# Nanobody replacements against a spore coat protein U/FanG domain

## The starting design

The starting design is a 118-residue nanobody (VHH), modelled against a spore coat protein U/FanG domain-containing protein. All structures and outcomes here come from computational prediction of the interface, not from measurement.

Target sequence: MNFGNVTGGIPANIDQTATLTLTCLKNTAYQISLNNGQNNPAATSTRRMATTLGTGTYYLTYELYRDSARSLRWGNTLNVDTVGGTGSGSAQQLTIYGRVPPVTGQPPAGAYNDLVQVTITY

Starting nanobody: QVKLEESGGGLVQAGGSLRLSCAASGRPLSEFTNGWFRQTPGKERELVAAIVPRSDKAHYADSVKGRFTISRDNAKSTVYLQMNSLKPEDTAVYYCAAWQPYSPTVYWGPGTQVTVSS

Computed backbone of the complex, before any changes:
Amino acid sequence: MNFGNVTGGIPANIDQTATLTLTCLKNTAYQISLNNGQNNPAATSTRRMATTLGTGTYYLTYELYRDSARSLRWGNTLNVDTVGGTGSGSAQQLTIYGRVPPVTGQPPAGAYNDLVQVTITY
Amino acid sequence: QVKLEESGGGLVQAGGSLRLSCAASGRPLSEFTNGWFRQTPGKERELVAAIVPRSDKAHYADSVKGRFTISRDNAKSTVYLQMNSLKPEDTAVYYCAAWQPYSPTVYWGPGTQVTVSS
């Protein structure tokens, strides 16, 4: 998922999507979990992208959602904030809705990224 | 169809407590994960607490852990949110919700205002 380049700050939400493709056995119930990423502050679920500039590391907060209105966070707690469904026996596509909220000031320019683990429970 | 209606909101001083109630009708609460979301103007709704079917295991947002407690009374078809040690940043409209893990449908209540004064 690519939120674009940061120039002059982030005055408003930056929204993007990504696609997950999965294949599960027909009629198999599943739940898809997204972890909190590699850059969340210790003991928190806050997702952050990171970039390193010189000797410093800088972060931008972002979030991943289950719905296009971006009201339902996609997390890793079964039966609470995962995406469930039933396998069709063939490839199925699921959409991840991402958002970078506005920030005050001007974050350092750079490539901000994160890695999110996807877990299928069935 | 599930119909949800919140009550118990209002104005409270910082450090105080409130208990929200959510009355459900239409289908048994035991079929659903129930939760409370909150929303401040200009921001997205956030999940505050959830309670899963059958086991009644609770999940909480980081910002409310240790202060809020979700519970459910299936016989009364009511979900509760006990809010203790309230802070001004807890000011929001609180929404009761019900959903199932394998369905995209979320049932929402109309919301109740909670205002925490400093």

Numbering runs sequentially along each chain, without an antibody scheme, and every replacement is in the binder.

Binder Thr33 (CDR1), Ala50, Val52 and His59 (CDR2), and Trp99 and Pro101 (CDR3) gather around the target loop carrying Thr77, Asn79 and Val80. Binder Tyr102 lies on neighbouring strands. From the framework, Phe37 and Trp108 cover target Leu72, Glu44 forms a salt bridge with target Arg99, and Asp62 hydrogen-bonds to target Ser45.

Each variant is built on and compared with the incumbent, the best design so far.

## 1. Tyr102Arg

Tyr102 rests on target Ala29, Tyr30, Gln31 and Gly84, and hydrogen-bonds to Gln31. Predicted engagement of the target wanes, and no reliable pose emerges. A flexible, charged chain probably covers this strand surface less well than a flat ring.

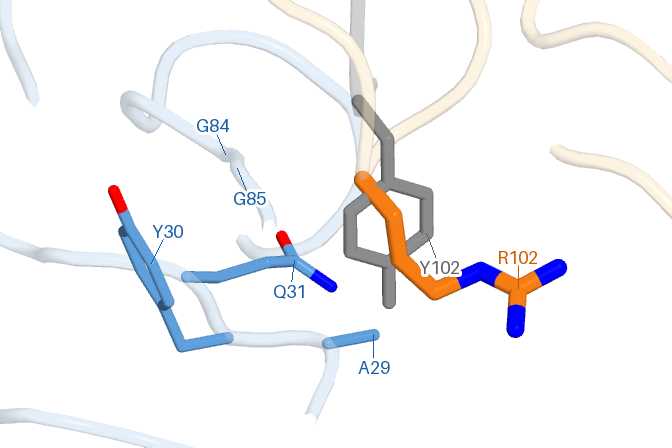
Tyr102Arg near target Ala29, Gln31 and Gly84, with the old side chain gray, the new one orange and target residues blue. Dashes in these pictures mark polar contacts in a single prediction; the description keeps to bonds found in a majority of the models.

## 2. Thr33Asp

Thr33 hydrogen-bonds to the backbone of target Asn79 and touches Val80. The computed strength of binding shrinks sharply, and the variant cannot be placed with confidence. Aspartate normally cannot donate a hydrogen bond as threonine does, and its charge may be costly beside Val80.

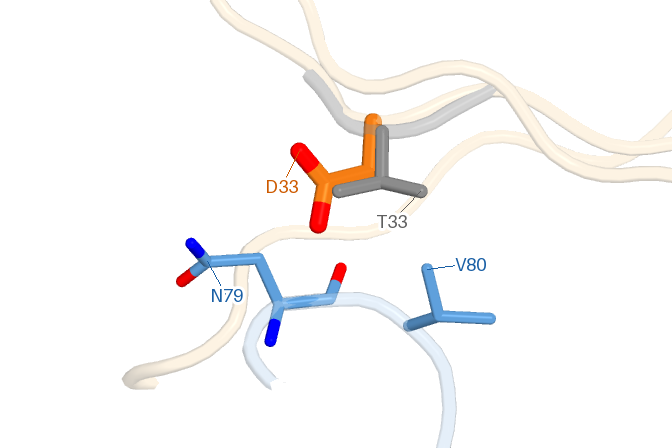
Thr33Asp, laid onto the incumbent's pose, with target Asn79 and Val80.

## 3. Trp99Asn/Pro101His

Trp99 packs against target Val80 and hydrogen-bonds to its backbone. Pro101 touches target Asn79 and makes a main-chain hydrogen bond with Gly84. The predicted verdict is strongly detrimental, with the pose unresolved. Two polar substitutes may remove useful nonpolar packing, though their effects cannot be separated.

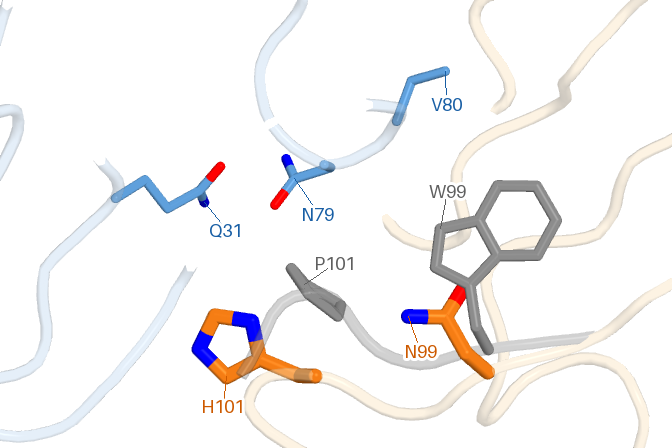
Trp99Asn/Pro101His, overlaid on the incumbent's pose, with target Gln31, Asn79 and Val80.

## 4. Ala50Phe/Trp99Arg/Tyr102Leu/Val106Ile

Ala50 and Trp99 meet target Val80, Tyr102 covers the strands around Gln31, and Val106 grazes Leu72. Modelled engagement falls steeply, leaving no dependable pose. Crowding at position 50 and the loss of both CDR3 rings are plausible contributors.

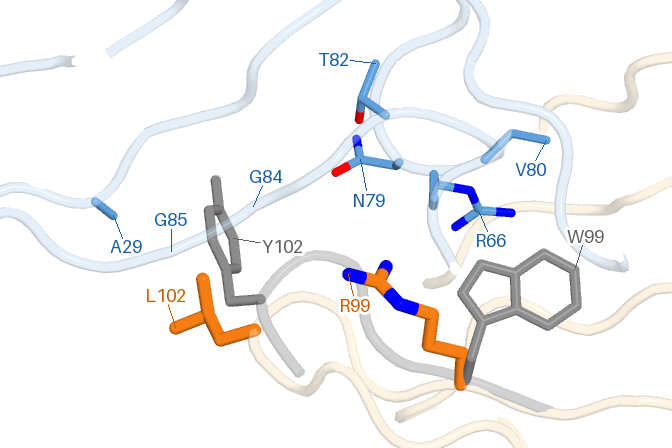
Trp99Arg and Tyr102Leu, laid onto the incumbent's pose, with target Ala29, Val80 and Gly84.

## 5. His59Phe/Pro101Arg/Tyr102Phe/Val106Tyr

His59 lies against target Thr77 and Val80, Pro101 against Asn79, and Tyr102 against Gln31 and its neighbours, while Val106 brushes Leu72. Expected binding strength shrinks greatly. Without a trustworthy pose, contacts cannot show which replacement is responsible.

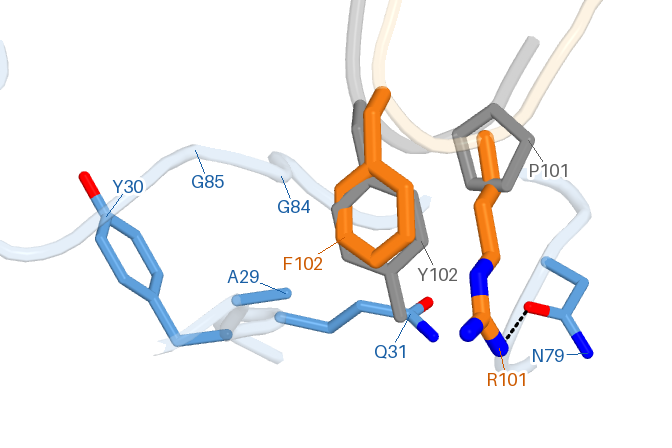
Pro101Arg and Tyr102Phe with target Gln31, Asn79 and Gly84.

## 6. Tyr102Trp

Tyr102 spans target Ala29, Tyr30, Gln31 and Gly84. The computed verdict is detrimental, and the placement is uncertain. Aromatic character alone seems insufficient, perhaps because the larger indole fits poorly. The starting design remains the incumbent.

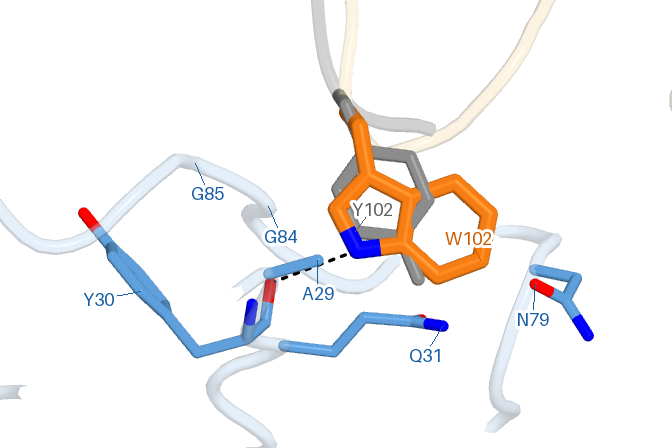
Tyr102Trp with target Ala29, Tyr30, Gln31 and Gly84.

## 7. Trp99Tyr

Trp99 both packs on target Val80 and bonds to its backbone. Predicted engagement intensifies, and this variant becomes the incumbent. Tyr99 keeps the hydrogen bond but shows no steady packing on Val80 here. The contacts do not explain the gain, though the smaller ring may present its polar group more comfortably.

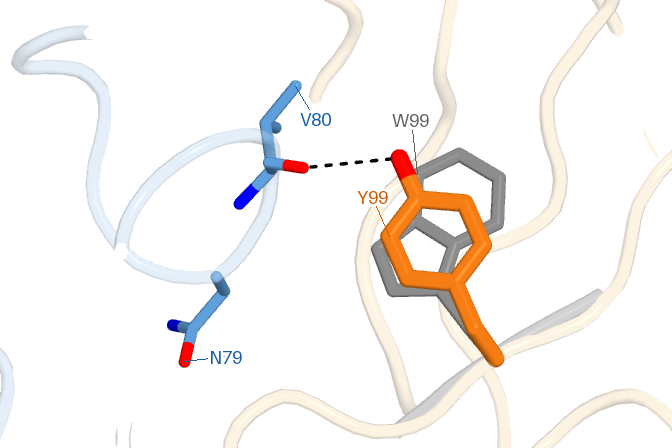
Trp99Tyr with target Asn79 and Val80.

## 8. Thr33Val

In the Tyr99 incumbent, Thr33 hydrogen-bonds to the backbone of target Asn79. Modelled binding strength drops sharply, and no convincing pose is found. Valine has nearly threonine's shape but lacks its hydroxyl. Together with the aspartate result, this suggests that the hydroxyl is what matters.

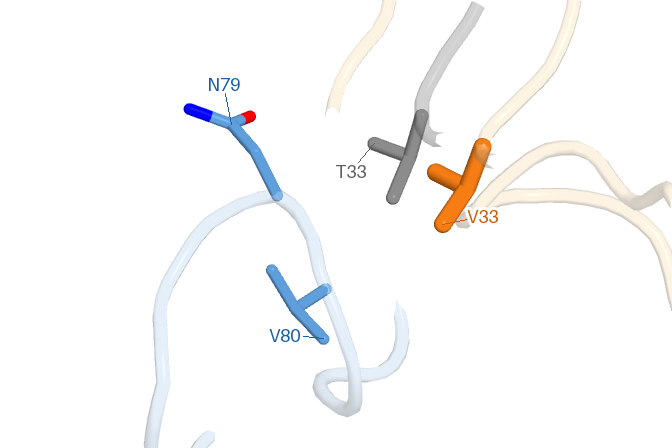
Thr33Val with target Asn79 and Val80.

## 9. Pro101Val/Tyr102Phe

Pro101 touches target Asn79 and pairs with the Gly84 backbone. Tyr102 covers target Ala29, Tyr30, Gln31, Gly84 and Gly85, hydrogen-bonding to Gln31. The predicted verdict is beneficial, and both replacements join Tyr99 in the incumbent.

Val101 packs against target Gln31, Asn79, Val80 and Thr82, keeps the Gly84 bond, and adds a backbone hydrogen bond to Arg66. Phe102 stays on Gln31, Gly84 and Gly85 but gives up the hydrogen bond and the Ala29 and Tyr30 contacts. Valine's broader packing may outweigh those losses, but neither replacement is tested alone.

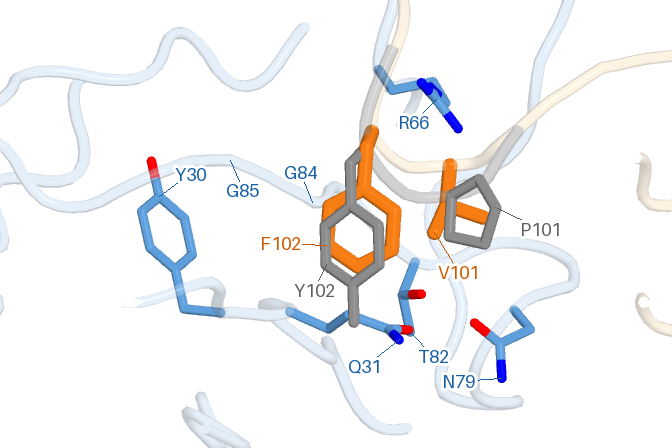
Pro101Val/Tyr102Phe with target Gln31, Arg66, Asn79, Thr82 and Gly84.

## 10. Thr33Arg/Gln100Asn/Phe102Arg/Ser103Ala

Thr33 bonds to the target Asn79 backbone, and Phe102 covers Gln31, Gly84 and Gly85. Gln100 skims target Arg66, to which the Ser103 backbone hydrogen-bonds. Computed engagement wanes markedly, with no settled pose. Losing the Thr33 hydroxyl and placing arginine at 102 are both suspects, given the earlier single replacements.

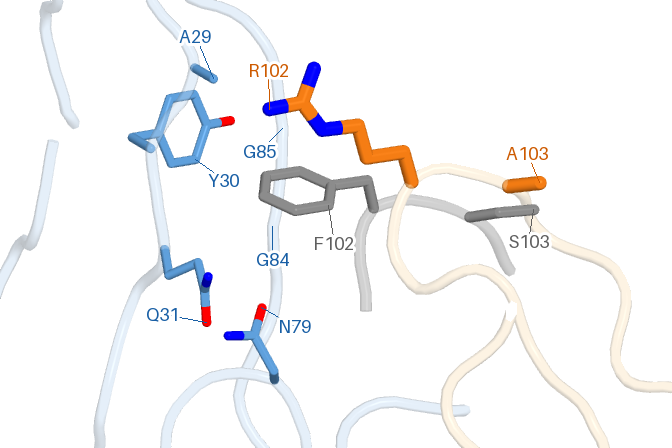
Phe102Arg and Ser103Ala, laid onto the incumbent's pose, with target Gln31, Gly84 and Gly85.

## 11. Val101His/Phe102Leu

Val101 nestles among target Gln31, Asn79, Val80 and Thr82, with Phe102 alongside on Gly84 and Gly85. Predicted binding strength shrinks greatly, and the pose is unreliable. Histidine may be too large or polar for valine's niche, and leucine lacks a flat face.

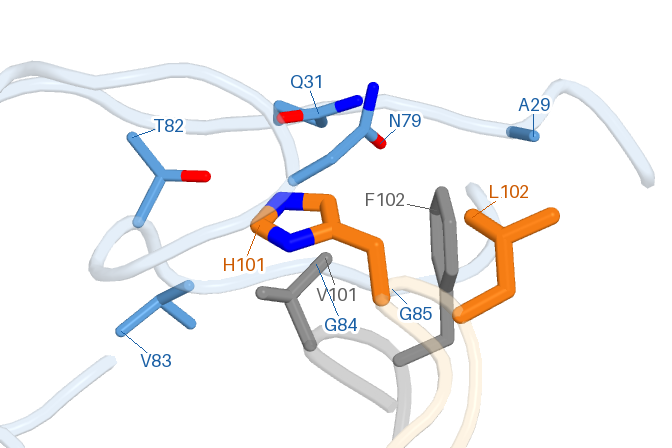
Val101His/Phe102Leu with target Gln31, Asn79, Thr82 and Gly84.

## 12. Tyr99His/Phe102Trp

In this incumbent, Tyr99 packs on target Val80 as well as bonding to its backbone, and Phe102 covers Gln31, Gly84 and Gly85. The modelled verdict is strongly detrimental.

His99 keeps the backbone bond and adds a hydrogen bond to target Arg66, but loses the packing. Trp102 touches the same residues as phenylalanine. Lost packing or an oversized indole could be responsible; the added hydrogen bond does not rescue the pair.

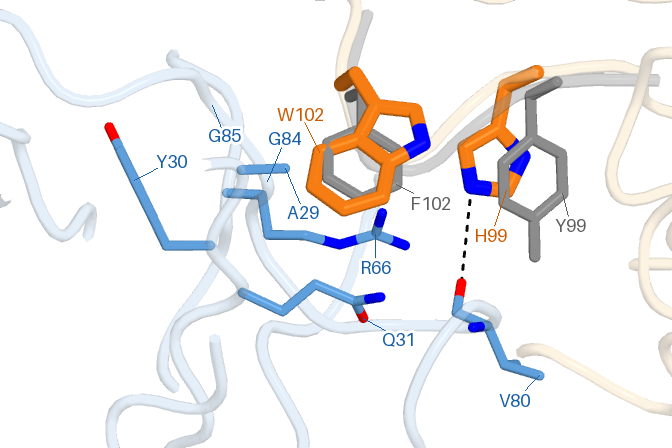
Tyr99His/Phe102Trp with target Gln31, Arg66, Val80 and Gly84.

## 13. Val101Ala

Val101 contacts target Gln31, Asn79, Val80 and Thr82, while its backbone bonds to Arg66 and Gly84. Expected engagement wanes. Ala101 retains Gln31, Asn79 and Gly84 but loses the rest, and binder Phe102 picks up target Ala29. A lone methyl probably underfills the niche.

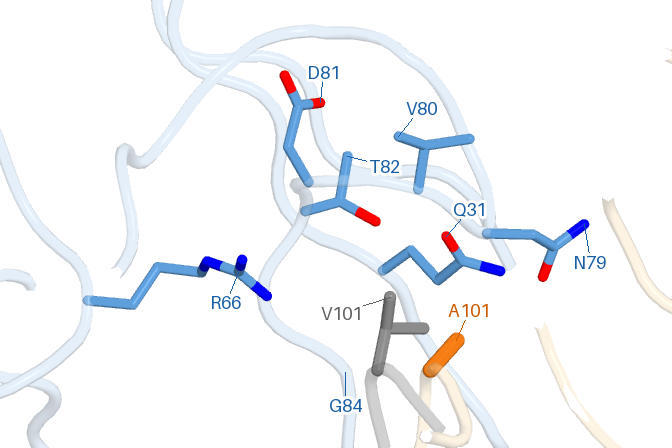
Val101Ala with target Gln31, Asn79, Val80 and Thr82.

## 14. Val101Ser

Val101 again starts between target Gln31 and the Asn79–Thr82 loop. Computed binding strength shrinks sharply. Ser101 keeps only the Gln31 packing and the Gly84 bond, although binder Thr33 gains packing on target Asn79. The steeper loss than with alanine suggests that polarity adds to the cost of small size.

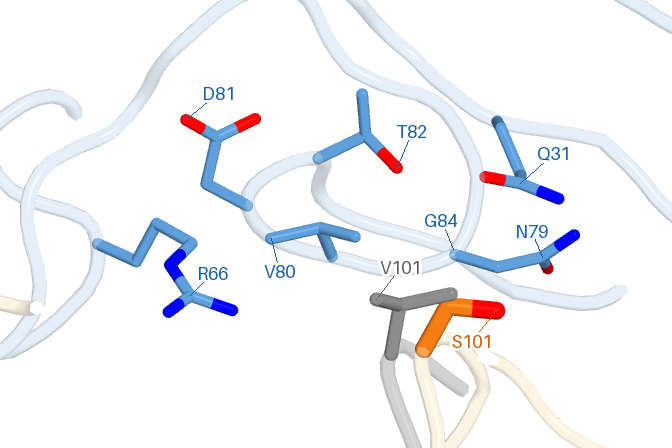
Val101Ser with target Gln31, Asn79, Thr82 and Gly84.

## 15. Phe102Gln/Val106Asp

Phe102 lies over target Gln31, Gly84 and Gly85, and Val106 now packs against Leu72. The predicted verdict is strongly detrimental. Gln102 reaches only Gly84, and Asp106 makes no lasting contact. Both losses are consistent with these surfaces preferring nonpolar cover.

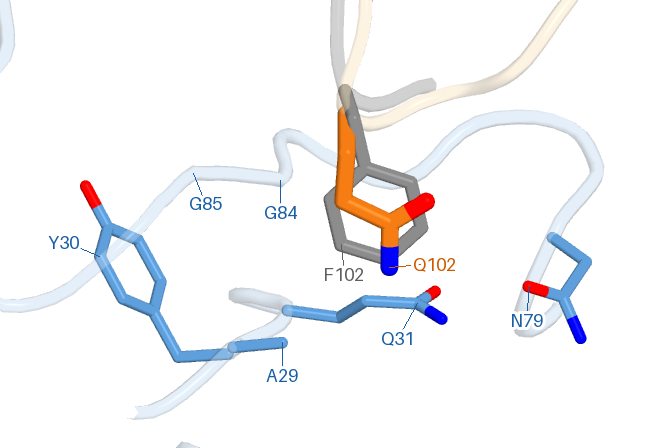
Phe102Gln with target Gln31, Gly84 and Gly85.

## 16. Ala50Thr/Phe102Tyr/Ser103Ile/Pro104Arg

Ala50 touches target Val80 and Phe102 covers the strands. The Ser103 backbone bonds to target Arg66, which Pro104 grazes. Modelled engagement falls steeply, with no credible pose. Tyrosine is accommodated at 102 in earlier incumbents, so crowding at 50 or repulsion between binder Arg104 and target Arg66 may matter more.

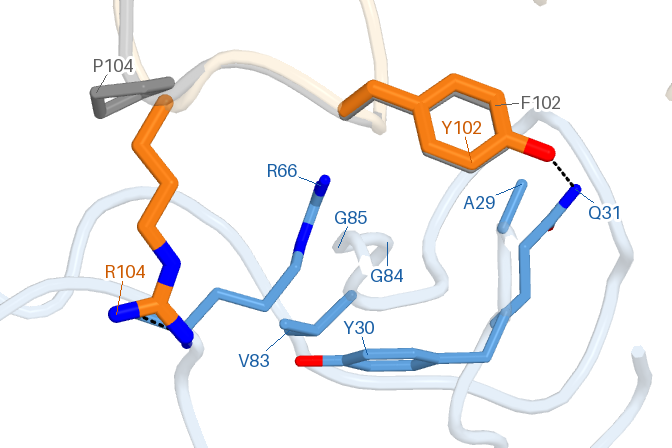
Phe102Tyr and Pro104Arg with target Gln31, Arg66 and Gly84.

## 17. Tyr99Asp/Phe102Leu

Tyr99 holds target Val80 through packing and a hydrogen bond, while Phe102 rests on Gln31, Gly84 and Gly85. Expected binding strength shrinks greatly, and the variant has no well-defined placement. Removing both rings while putting a charge near Val80 is a likely explanation.

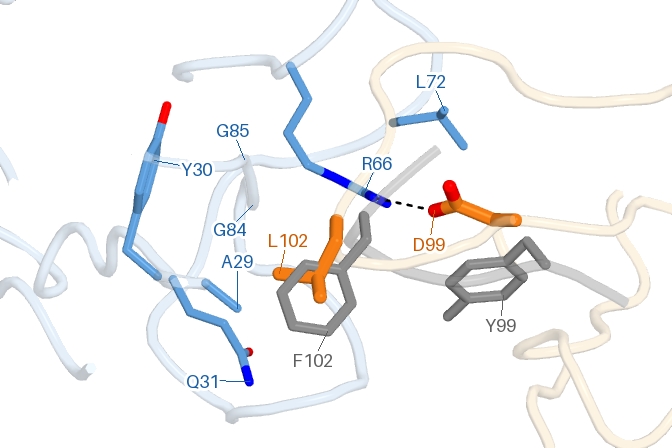
Tyr99Asp/Phe102Leu with target Gln31, Arg66 and Gly84.

## 18. Phe32Tyr/Pro53Leu/Arg54Tyr/Gln100Thr

Phe32 (CDR1) and Arg54 (CDR2) make no steady target contact. Pro53 (CDR2) brushes target Asn79, and Gln100 (CDR3) brushes Arg66. The computed verdict is beneficial, and all four replacements are carried forward.

Leu53 now packs against Asn79, while Tyr32, Tyr54 and Thr100 have no lasting contacts. Leucine's reach may help, but so might changes in loop shape, and no variant separates them.

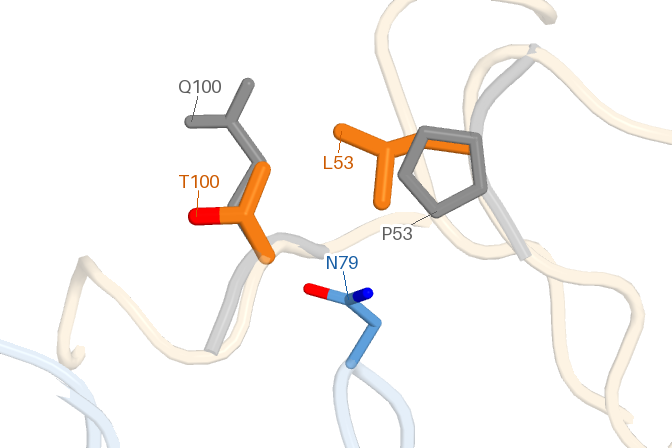
Pro53Leu and Gln100Thr with target Asn79.

## The overall best design

Variant 18 is the best design, carrying Phe32Tyr/Pro53Leu/Arg54Tyr/Trp99Tyr/Gln100Thr/Pro101Val/Tyr102Phe. It is predicted to bind far better than the start, with moderate confidence in the modelled interface.

Final nanobody: QVKLEESGGGLVQAGGSLRLSCAASGRPLSEYTNGWFRQTPGKERELVAAIVLYSDKAHYADSVKGRFTISRDNAKSTVYLQMNSLKPEDTAVYYCAAYTVFSPTVYWGPGTQVTVSS

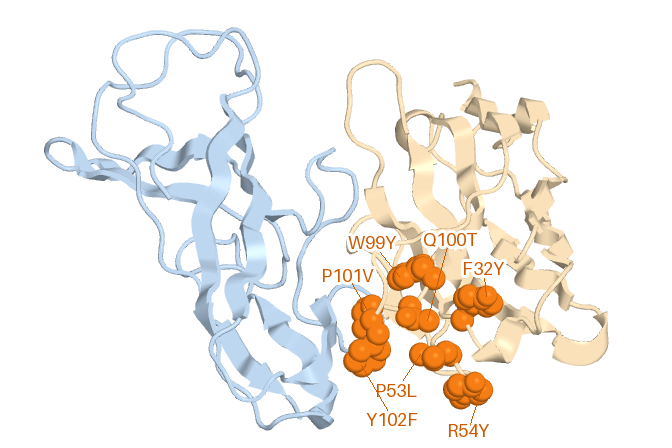
The whole final complex, with the target pale blue, the binder pale orange and side chains that differ from the start as orange spheres.

## What this target wants

The predictions favor close packing and backbone hydrogen bonds around target Asn79 and Val80. At binder position 33 they favor threonine, apparently for its hydroxyl. At 99 they favor a ring that can hydrogen-bond to the Val80 backbone, tyrosine over tryptophan. At 101 they favor a compact, branched, nonpolar residue such as valine, with its backbone paired to target Gly84.

Position 102 appears to need a medium-sized aromatic ring over target Gln31, Gly84 and Gly85. Leucine at 53 is promising but not isolated. The best design also retains Ala50, Val52 and His59 against the target loop, Phe37, Val106 and Trp108 on target Leu72, and the polar framework contacts of Glu44 and Asp62, though none is tested individually.

The predictions argue against aspartate or valine at 33, alanine or serine at 101, and arginine or tryptophan at 102. Evidence from combined replacements also cautions against small polar or charged residues at 99, and against giving up the ring at 102.